Designing an antibody Fv against a SnoaL-like domain-containing protein

The target is a SnoaL-like domain-containing protein from Mycobacteriales.

Target sequence: MLDGGMETLTEKYIDAVNNADLAGLIALFEPTATLSQKGRLYEGTDQIADFYRELWLPGPSAHEVERQFVDGNAVIVQFKAVSPTGEIRHAVDVFIVKGNLFESLEIYYR

Starting Fv: VH: EVQLVESGGGLVKPGGSLKLSCAASGFTFSDYVMSWVRQTPEKRLEWVAMILGSSGSTYYPDSVKGRFTISRDNAKNTLYLQMSSLRSEDTAMYYCARSEIGVGFDYWGQGTLVTVSS VL: DIQMTQSPASQSASLGESVTITCLASQTVNKFLAWYQQKPGKSPQLLIYAADKLADGVPSRFSGSGSGTKFSFKISSLQAEDFVSYYCQQYRSLPWTFGGGTKLEIK

Predicted starting complex, target first:
């Protein structure tokens, strides 16, 4: 994947999470992709979808990208998220890209 | 087919209490966010309570916080609204509503009327 | 709280015409905006979600547009059954809030 393609992929991810577009979000992941957060591992797109269904209750957070870094097939996105109840969180997403899809995502909160 | 059927409405005096029920069918009840939404005589719609399916977390606007309690019994596919310290401004048609993430209220019941007057 | 200002409060139109209803949000709601139809004596029914997506079974003469703070809802080629009430609603931030409604009347 070209570097511009990885930036497009993460832009699609941010748009999907900001709009609770589960189908569009899942289409960005390899079928066998993994997601990890707080020591928990989600394997495959069915489990990743379940993670986002729960995460988005009662509604999704609005994500504002602060910085983005690309190193090889890794994309690191630093962002601020505002929840539906007004809670503000800062996080870093570490994506590993394979081909034109995400192979893994690891989510870190500050 | 998705069905939501409310019951328990009626006439009550100010300061009184009333418990509403909503029987749900046609979907996996425990997977969905459920809410109560009311419509005043002036036709204004107000969300008044929400309960999440998995965590059971509850949310209320300030207008009813401390007076209304939403609950659910997932084994009976039933949503409840316990109302107390009722006021005349609580007079409304009360609807049971289902939420899907990213969609808002995709199914509503027929409503049950609550009248608070002396 | 996010205030939804819906206009007009009422609108007259003839069969076959088109009408547009507007909702303004006091803060951004992204695309988390729904439109409901309510017939007299009935509960609201979802028509549009995510600002511009038709709910299942809704005729294509209904459409929605907008994002952020300004939203439009349009009915093309008005049918007799369309002369009822319509509400917008934001579901971005709790408390979820509704517009004041628009009653559509036949000329």
């Amino acid at each position: 994947m070209l570097d511009g393609g990885m930036e497009t992929l993460t832009e699609k991810y941010i748009d999907a999470v900001n709009n609770a577009d589960l189908a569009g979000l899942i289409a960005l992941f390899e079928p066998t992709a993994t997601l990890s957060q707080k020591g928990r591992l989600y394997e495959g797109t069915d489990q990743i979808a379940d993670f986002y269904r729960e995460l988005w209750l009662p509604g999704p957070s609005a994500h504002e990208v602060e910085r983005q870094f690309v190193d090889g097939n890794a994309v690191i996105v630093q962002f601020k998220a505002v929840s539906p109840t007004g809670e503000i969180r800062h996080a870093v997403d570490v994506f590993i890209v394979k081909g034109n899809l995400f192979e893994s995502l690891e989510i870190y909160y500050r | 087919e998705v069905q939501l059927v409310e019951s328990g409405g009626g006439l009550v005096k100010p300061g009184g209490s009333l418990k509403l029920s909503c029987a749900a069918s046609g979907f996996t009840f425990s997977d969905y966010v459920m809410s109560w939404v009311r419509q005043t005589p002036e036709k204004r719609l107000e969300w008044v309570a929400m309960i999440l399916g998995s965590s059971g977390s509850t949310y209320y606007p300030d207008s009813v916080k401390g007076r209304f309690t939403i609950s659910r019994d997932n084994a009976k596919n039933t949503l409840y609204l316990q109302m107390s310290s009722l006021r005349s401004e609580d007079t409304a048609m009360y609807y049971c509503a289902r939420s899907e993430i990213g969609v808002g209220f995709d199914y509503w019941g027929q409503g049950t009327l609550v009248t608070v007057s002396s | 709280d996010i205030q939804m200002t819906q206009s007009p409060a009422s609108q007259s139109a003839s069969l076959g015409e088109s009408v547009t209803i507007t909702c303004l949000a006091s803060q951004t709601v992204n695309k988390f905006l729904a439109w409901y139809q309510q017939k007299p004596g009935k509960s609201p029914q979802l028509l549009i979600y995510a600002a511009d997506k038709l709910a299942d079974g809704v005729p294509s003469r209904f459409s929605g547009s907008g994002s952020g703070t300004k939203f439009s809802f349009k009915i093309s080629s008005l049918q007799a059954e369309d002369f009822v009430s319509y509400y917008c609603q934001q579901y971005r931030s709790l408390p979820w809030t509704f517009g004041g409604g628009t009653k559509l009347e036949i000329k």

All structures and binding changes described here are computed predictions, not experimental observations.

What happens with isoleucine in place of H:Tyr59 and aspartate in place of H:Gly102? The candidate comes out behind in the prediction, so the starting design remains the parent, the best so far. Neither has a reliable pose, leaving no contacts to explain these CDR-H2 and CDR-H3 substitutions. (H: and L: mark the heavy and light chains, each numbered sequentially; target residues have no prefix.)

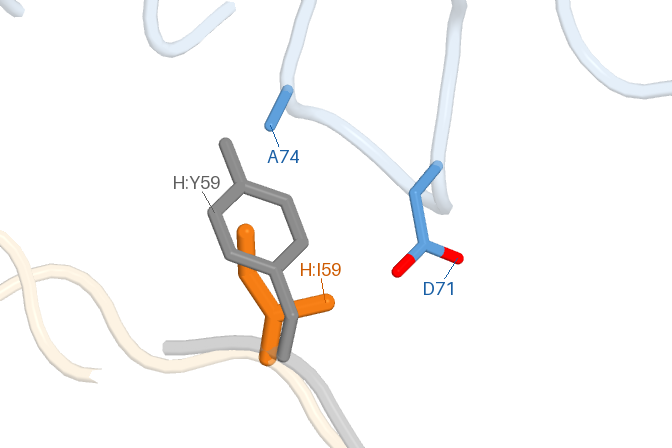
Isoleucine in place of H:Tyr59 near Asp71 and Ala74, with the old binder overlaid on the new pose, the old side chain gray, the new one orange and target residues blue. Only one of the repeated predictions is pictured each time, with dashes for its possible hydrogen bonds; a bond that most other predictions lack is treated as absent in the text.

How about asparagine in place of H:Tyr59, with tryptophan in place of L:Arg92 in CDR-L3? This is a predicted loss, and the parent stays. The binder's placement is still too uncertain to suggest why.

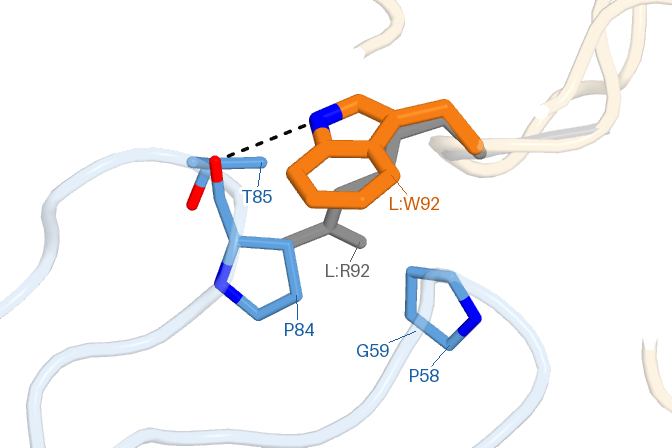
Tryptophan in place of L:Arg92 near Pro58, Gly59, Pro84 and Thr85, with the old binder overlaid.

What does proline in place of H:Gly53 do? It brings a large predicted gain and gives a new parent. A credible pose appears, with this CDR-H2 proline resting against Leu57 on a target helix. Glycine is flexible and has no side chain, so the ring probably both steadies the loop and supplies a nonpolar surface for the leucine.

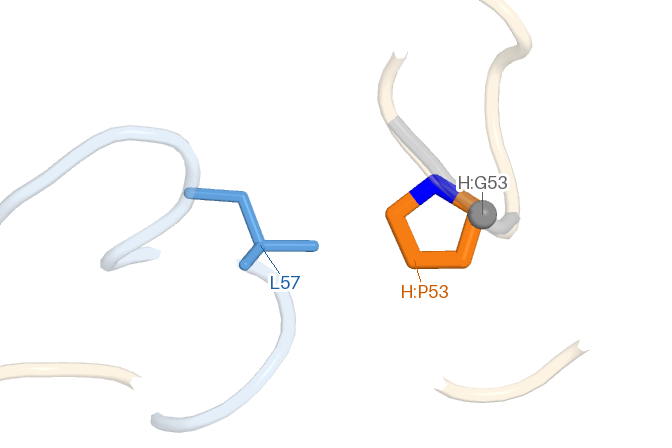
Proline in place of H:Gly53, beside Leu57.

How does the parent take tyrosine in place of L:Phe32 and methionine in place of L:Leu94? The candidate falls far behind in the prediction and is dropped. In the parent, the CDR-L1 phenylalanine lies against Asn19 and Pro60, while the CDR-L3 leucine forms a backbone-to-backbone hydrogen bond with Pro84. The pose now becomes unreliable, and either substitution could be responsible.

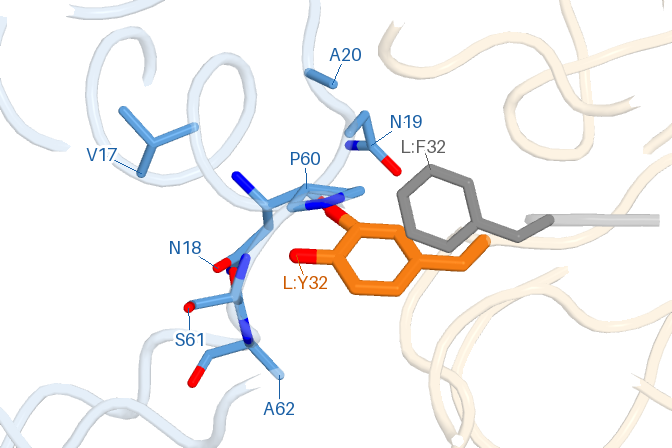
Tyrosine in place of L:Phe32, with Asn19, Ala20, Pro60 and their neighbours.

What about aspartate in place of H:Ser54, in CDR-H2? The result is a predicted loss, so serine stays. Its hydrogen bond to the target's Glu54 disappears, and aspartate finds no lasting contact. A hydroxyl can donate a hydrogen bond to glutamate, whereas a second carboxylate would be expected to repel it.

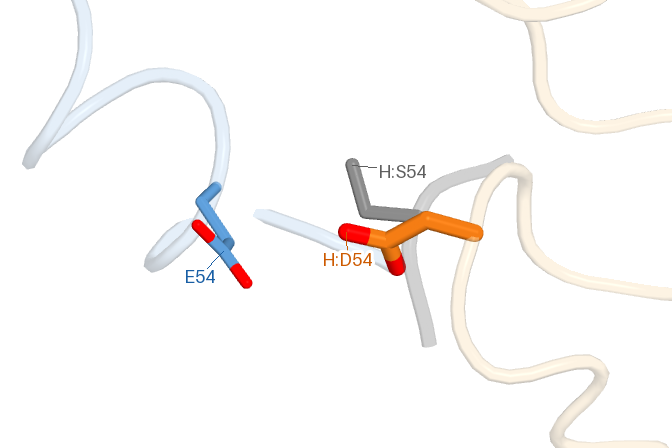
Aspartate in place of H:Ser54, with the target's Glu54.

What follows from tyrosine in place of H:Ile101 and methionine in place of L:Arg92? The pair comes out behind in the prediction and is not kept. The CDR-H3 isoleucine touches Arg53, Trp56 and Leu57; tyrosine keeps the first two but trades Leu57 for Leu22. Methionine lies against Pro60, without arginine's hydrogen bond to the Val82 backbone. The pose shifts and L:Phe32 leaves Pro60, perhaps because the tyrosine is too bulky, though the two substitutions cannot be separated.

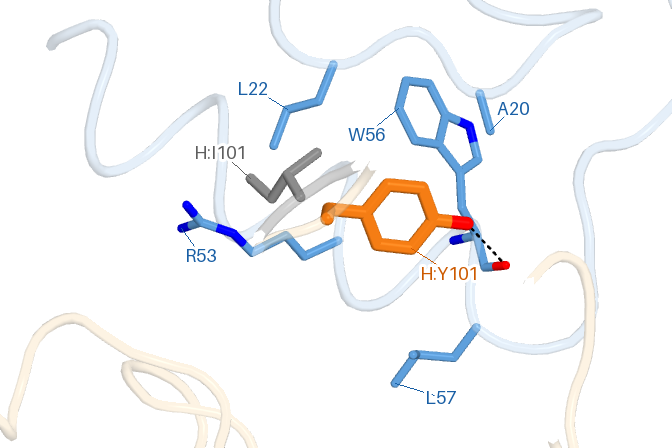
Tyrosine in place of H:Ile101 near Leu22, Arg53, Trp56 and Leu57, with the old binder overlaid.

What is the effect of glycine in place of H:Leu52? The predicted loss is large, and leucine is retained. Its side chain reaches from CDR-H2 to both Leu57 and Pro58, and without it no dependable pose remains. That nonpolar contact appears to be an anchor, although glycine may also loosen the loop.

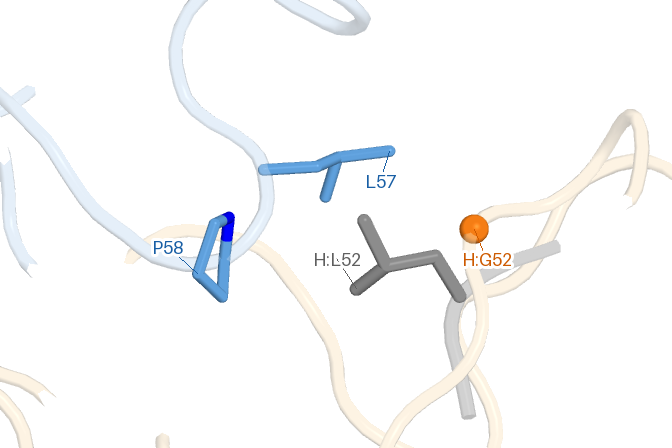
Glycine in place of H:Leu52, with Leu57 and Pro58.

How do alanine in place of H:Val33 and valine in place of H:Ile101 fare? Together they come out far ahead in the prediction, forming the new parent. In CDR-H1, alanine sits against Leu57, which the old valine only grazes. H:Val101 keeps Arg53, Trp56 and Leu57 and adds Ala20. The H:Asp31 backbone gains a hydrogen bond to Arg53, and H:Leu52 and H:Ser54 make new contacts with Glu54, although L:Arg92 loses its bond to Val82. Smaller side chains may let the heavy chain settle closer to the helix, but the credit belongs to the pair.

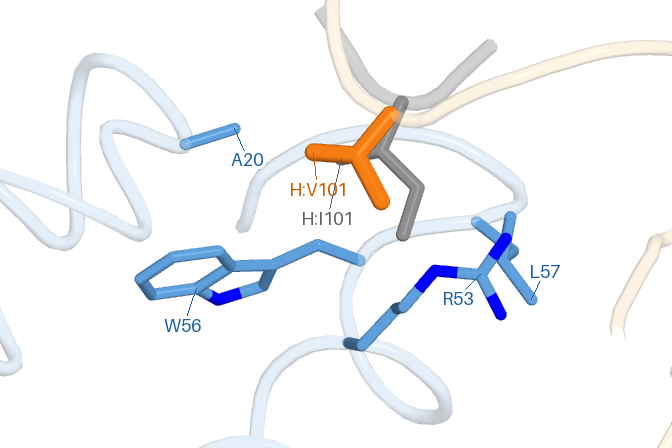
Valine in place of H:Ile101, with Ala20, Arg53, Trp56 and Leu57.

What comes of glutamate in place of H:Asp31 and valine in place of L:Leu94? A large predicted loss leaves the parent unchanged. Glutamate only brushes Arg53, losing the backbone hydrogen bond. Leucine touches Pro58 and Thr85 and bonds to the Pro84 backbone; valine keeps only Pro58 and moves its backbone bond there. L:Ser93 picks up Pro84, but H:Met50 and H:Leu52 leave Pro58 and H:Tyr59 leaves Thr85, suggesting a disturbance across both chains.

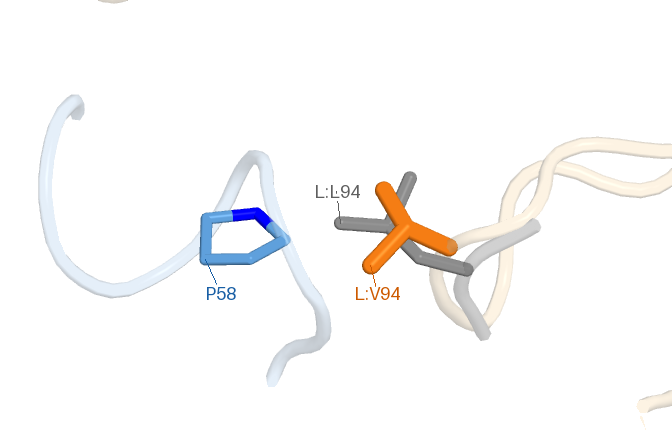
Valine in place of L:Leu94 near Pro58, with the old binder overlaid.

And arginine in place of H:Tyr59, with leucine in place of L:Phe32? This candidate lands behind in the prediction and is set aside. Tyrosine covers Pro58 and Thr85, while arginine hardly reaches Pro58. Leucine holds Asn19 and Pro60 but loses Ala20. New light-chain hydrogen bonds to Asn18 and Asn19 accompany lost contacts of H:Leu52 and H:Ser55 with Glu54. Flat aromatic rings may suit these proline-containing loops better.

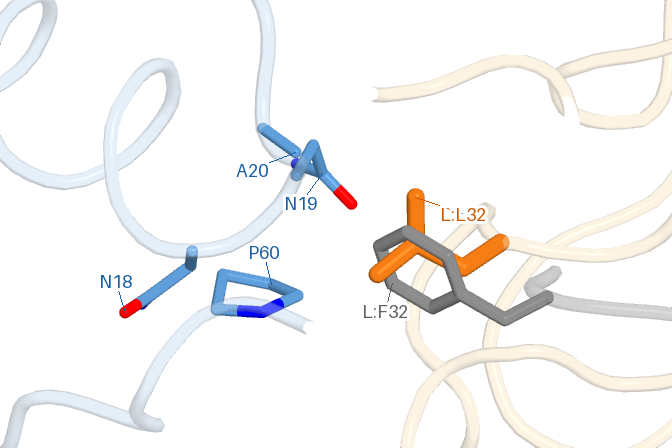
Leucine in place of L:Phe32, with Asn18, Asn19, Ala20 and Pro60.

What does serine in place of H:Pro53 bring? The predicted loss is large, so proline stays. Where the ring meets Leu57 in the parent, serine offers a small polar group and a freer backbone, and the pose becomes uncertain.

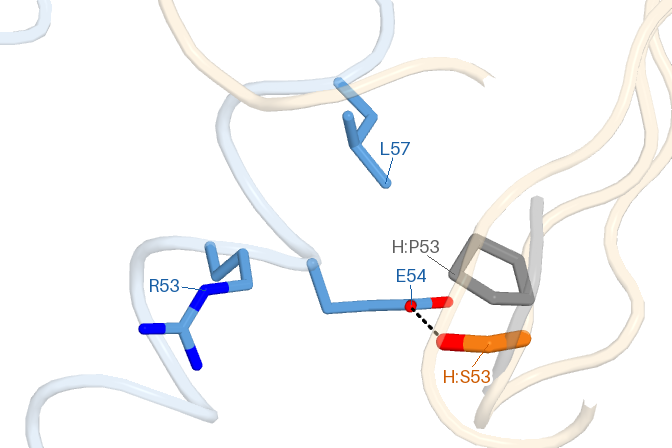
Serine in place of H:Pro53, with the target's Arg53, Glu54 and Leu57.

How does alanine in place of H:Pro53 compare? It too falls far behind the parent in the prediction and is discarded, with no trustworthy pose. Since alanine is nonpolar, serine's polarity cannot be the whole explanation. Glycine, serine and alanine all lack the ring, which points to proline's shape or rigidity.

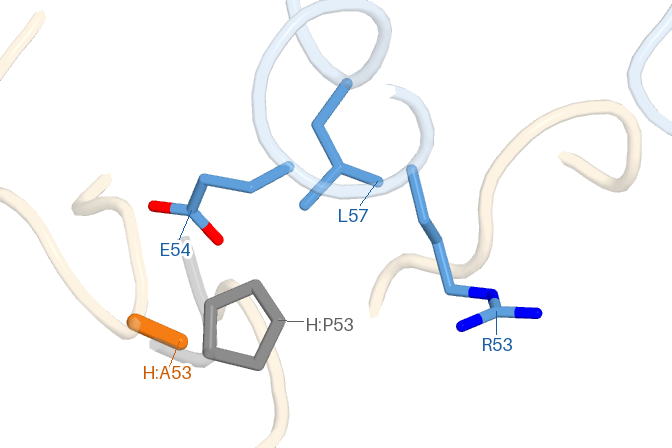
Alanine in place of H:Pro53, with the target's Arg53, Glu54 and Leu57.

What happens with serine in place of H:Asp31 and leucine in place of L:Arg92? A predicted loss keeps the parent in place. Leucine adds Pro84 to arginine's contact with Pro60, but serine gives up the backbone hydrogen bond to Arg53. H:Pro53 also leaves Leu57, H:Met50 leaves Pro58 and H:Tyr59 leaves Thr85. Both candidates replacing H:Asp31 lose its bond, hinting that aspartate helps position the loop, though each carries another substitution.

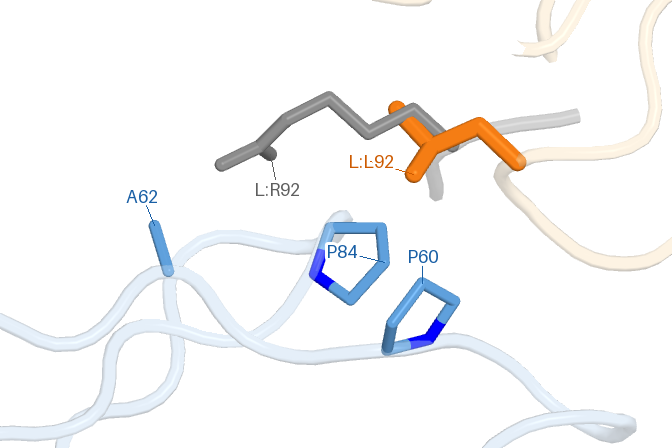
Leucine in place of L:Arg92, with Pro60, Ala62 and Pro84.

What about serine in place of H:Pro53 together with isoleucine in place of H:Val101? The candidate comes out far behind in the prediction and is dropped. With no reliable pose, neither residue's contacts along the helix can be traced. Serine alone already gives such a result, so this says little about isoleucine.

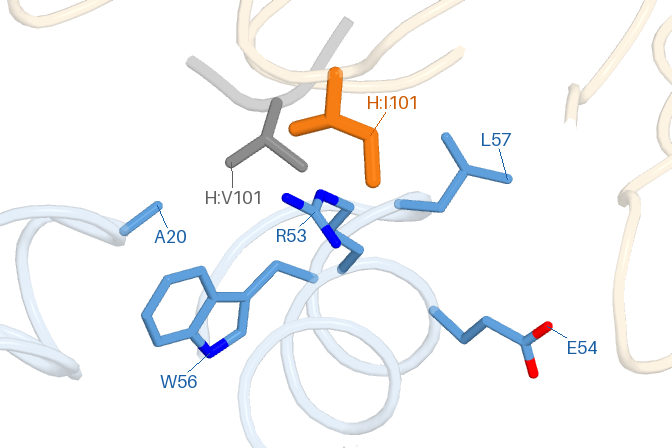
Isoleucine in place of H:Val101, with Ala20, Arg53, Trp56 and Leu57.

Where do glutamine in place of H:Tyr32 and tryptophan in place of L:Phe32 lead? The prediction is about level, and the parent stays. In CDR-H1, glutamine skims Arg53 just as tyrosine does. Tryptophan preserves the contacts with Asn19, Ala20 and Pro60, although L:Arg92 loses Pro60 and L:Leu94 loses Thr85. This patch seems to tolerate a larger ring.

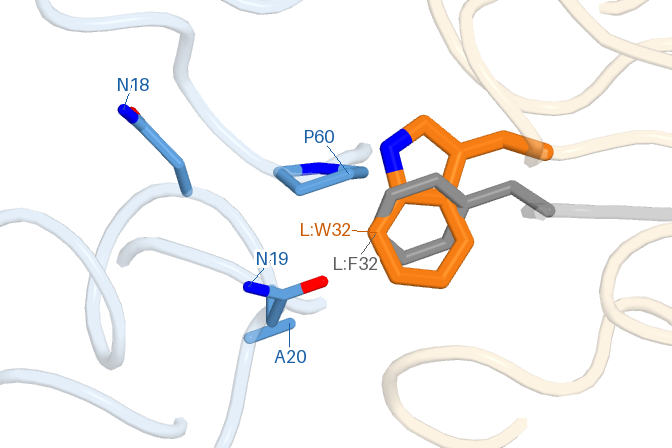
Tryptophan in place of L:Phe32, with Asn18, Asn19, Ala20 and Pro60.

How do glutamate in place of H:Tyr32 and alanine in place of H:Ser57 turn out? They give a predicted gain, and both enter the new parent. Glutamate turns a glancing contact with Arg53 into a salt bridge, which the similarly shaped but neutral glutamine cannot form. Neither serine nor alanine at the CDR-H2 position holds a steady target contact. Charge pairing is therefore the likelier cause, though it is not tested alone.

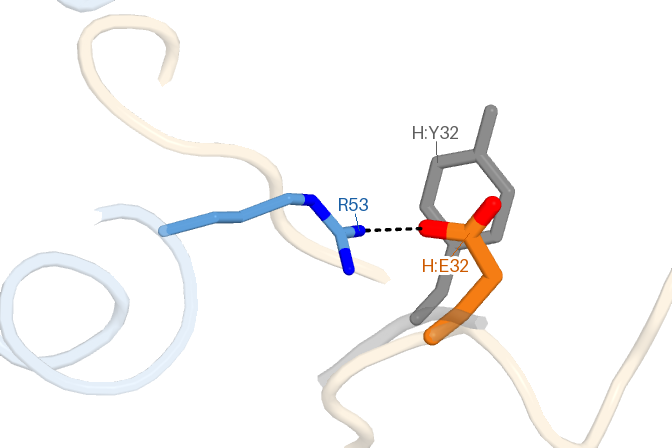
Glutamate in place of H:Tyr32, with Arg53.

What results from lysine in place of L:Arg92 and valine in place of L:Leu94? The predicted loss is large, and neither is kept. Lysine touches Pro60 as arginine does, but valine again gives up Thr85 and switches its backbone bond from Pro84 to Pro58. L:Trp96 gains Leu57, while H:Asp31 and H:Glu32 lose their bonds to Arg53 and H:Met50 leaves Pro58. The same switch in two candidates makes valine the main suspect, perhaps because it is too short to span the two target loops.

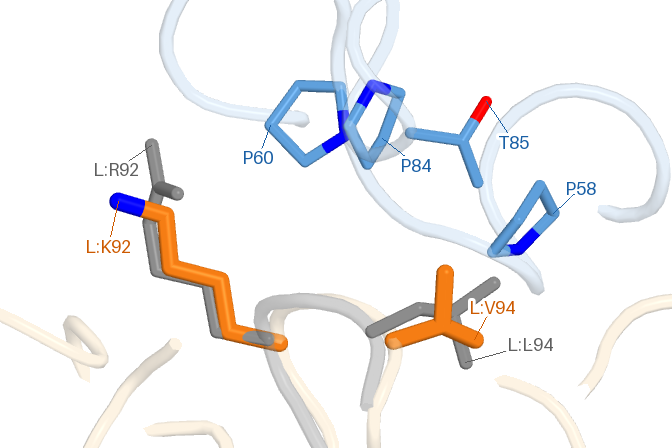
Lysine in place of L:Arg92 and valine in place of L:Leu94 near Pro58, Pro60, Pro84 and Thr85, with the old binder overlaid.

The best design overall is this parent, carrying H:Glu32, H:Ala33, H:Pro53, H:Ala57 and H:Val101 with an unchanged light chain. It comes out far ahead of the start in the prediction, and its interface is modelled with confidence.

Final Fv: VH: EVQLVESGGGLVKPGGSLKLSCAASGFTFSDEAMSWVRQTPEKRLEWVAMILPSSGATYYPDSVKGRFTISRDNAKNTLYLQMSSLRSEDTAMYYCARSEVGVGFDYWGQGTLVTVSS VL: DIQMTQSPASQSASLGESVTITCLASQTVNKFLAWYQQKPGKSPQLLIYAADKLADGVPSRFSGSGSGTKFSFKISSLQAEDFVSYYCQQYRSLPWTFGGGTKLEIK

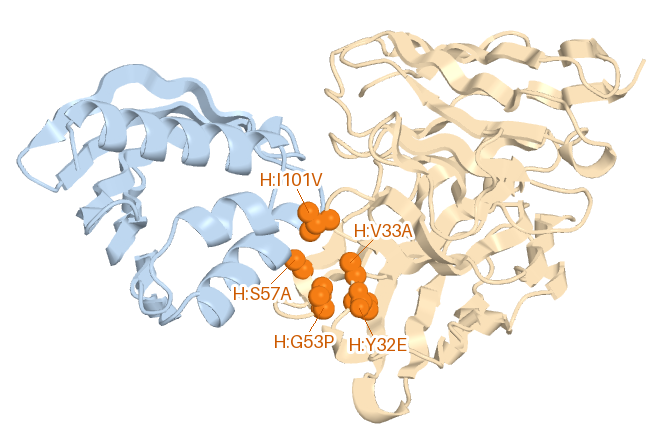
The final complex, with the target pale blue, the binder pale orange and side chains that differ from the start as orange spheres.

What does this target want from a binder? The predictions favor a close nonpolar fit around Leu57, with proline at H:53, leucine at H:52 and the compact pair H:Ala33 and H:Val101. On the same helix, they favor acidic partners for Arg53, supplied by H:Glu32 and H:Glu100 alongside the H:Asp31 backbone, and hydrogen-bond donors for Glu54, supplied by H:Ser54 and H:Ser55.

On the target's loops, the favored design surrounds Pro58 with H:Met50, H:Tyr59, L:Leu94 and L:Trp96, keeps the backbone bond from L:Leu94 to Pro84, and lays phenylalanine, or possibly tryptophan, at L:32 against Asn19, Ala20 and Pro60. The predictions argue most clearly against replacing H:Pro53, stripping the side chain from H:Leu52 or facing Glu54 with an acid. Tyrosine at H:101 and valine at L:94 also look unfavorable, though both are seen only alongside other substitutions.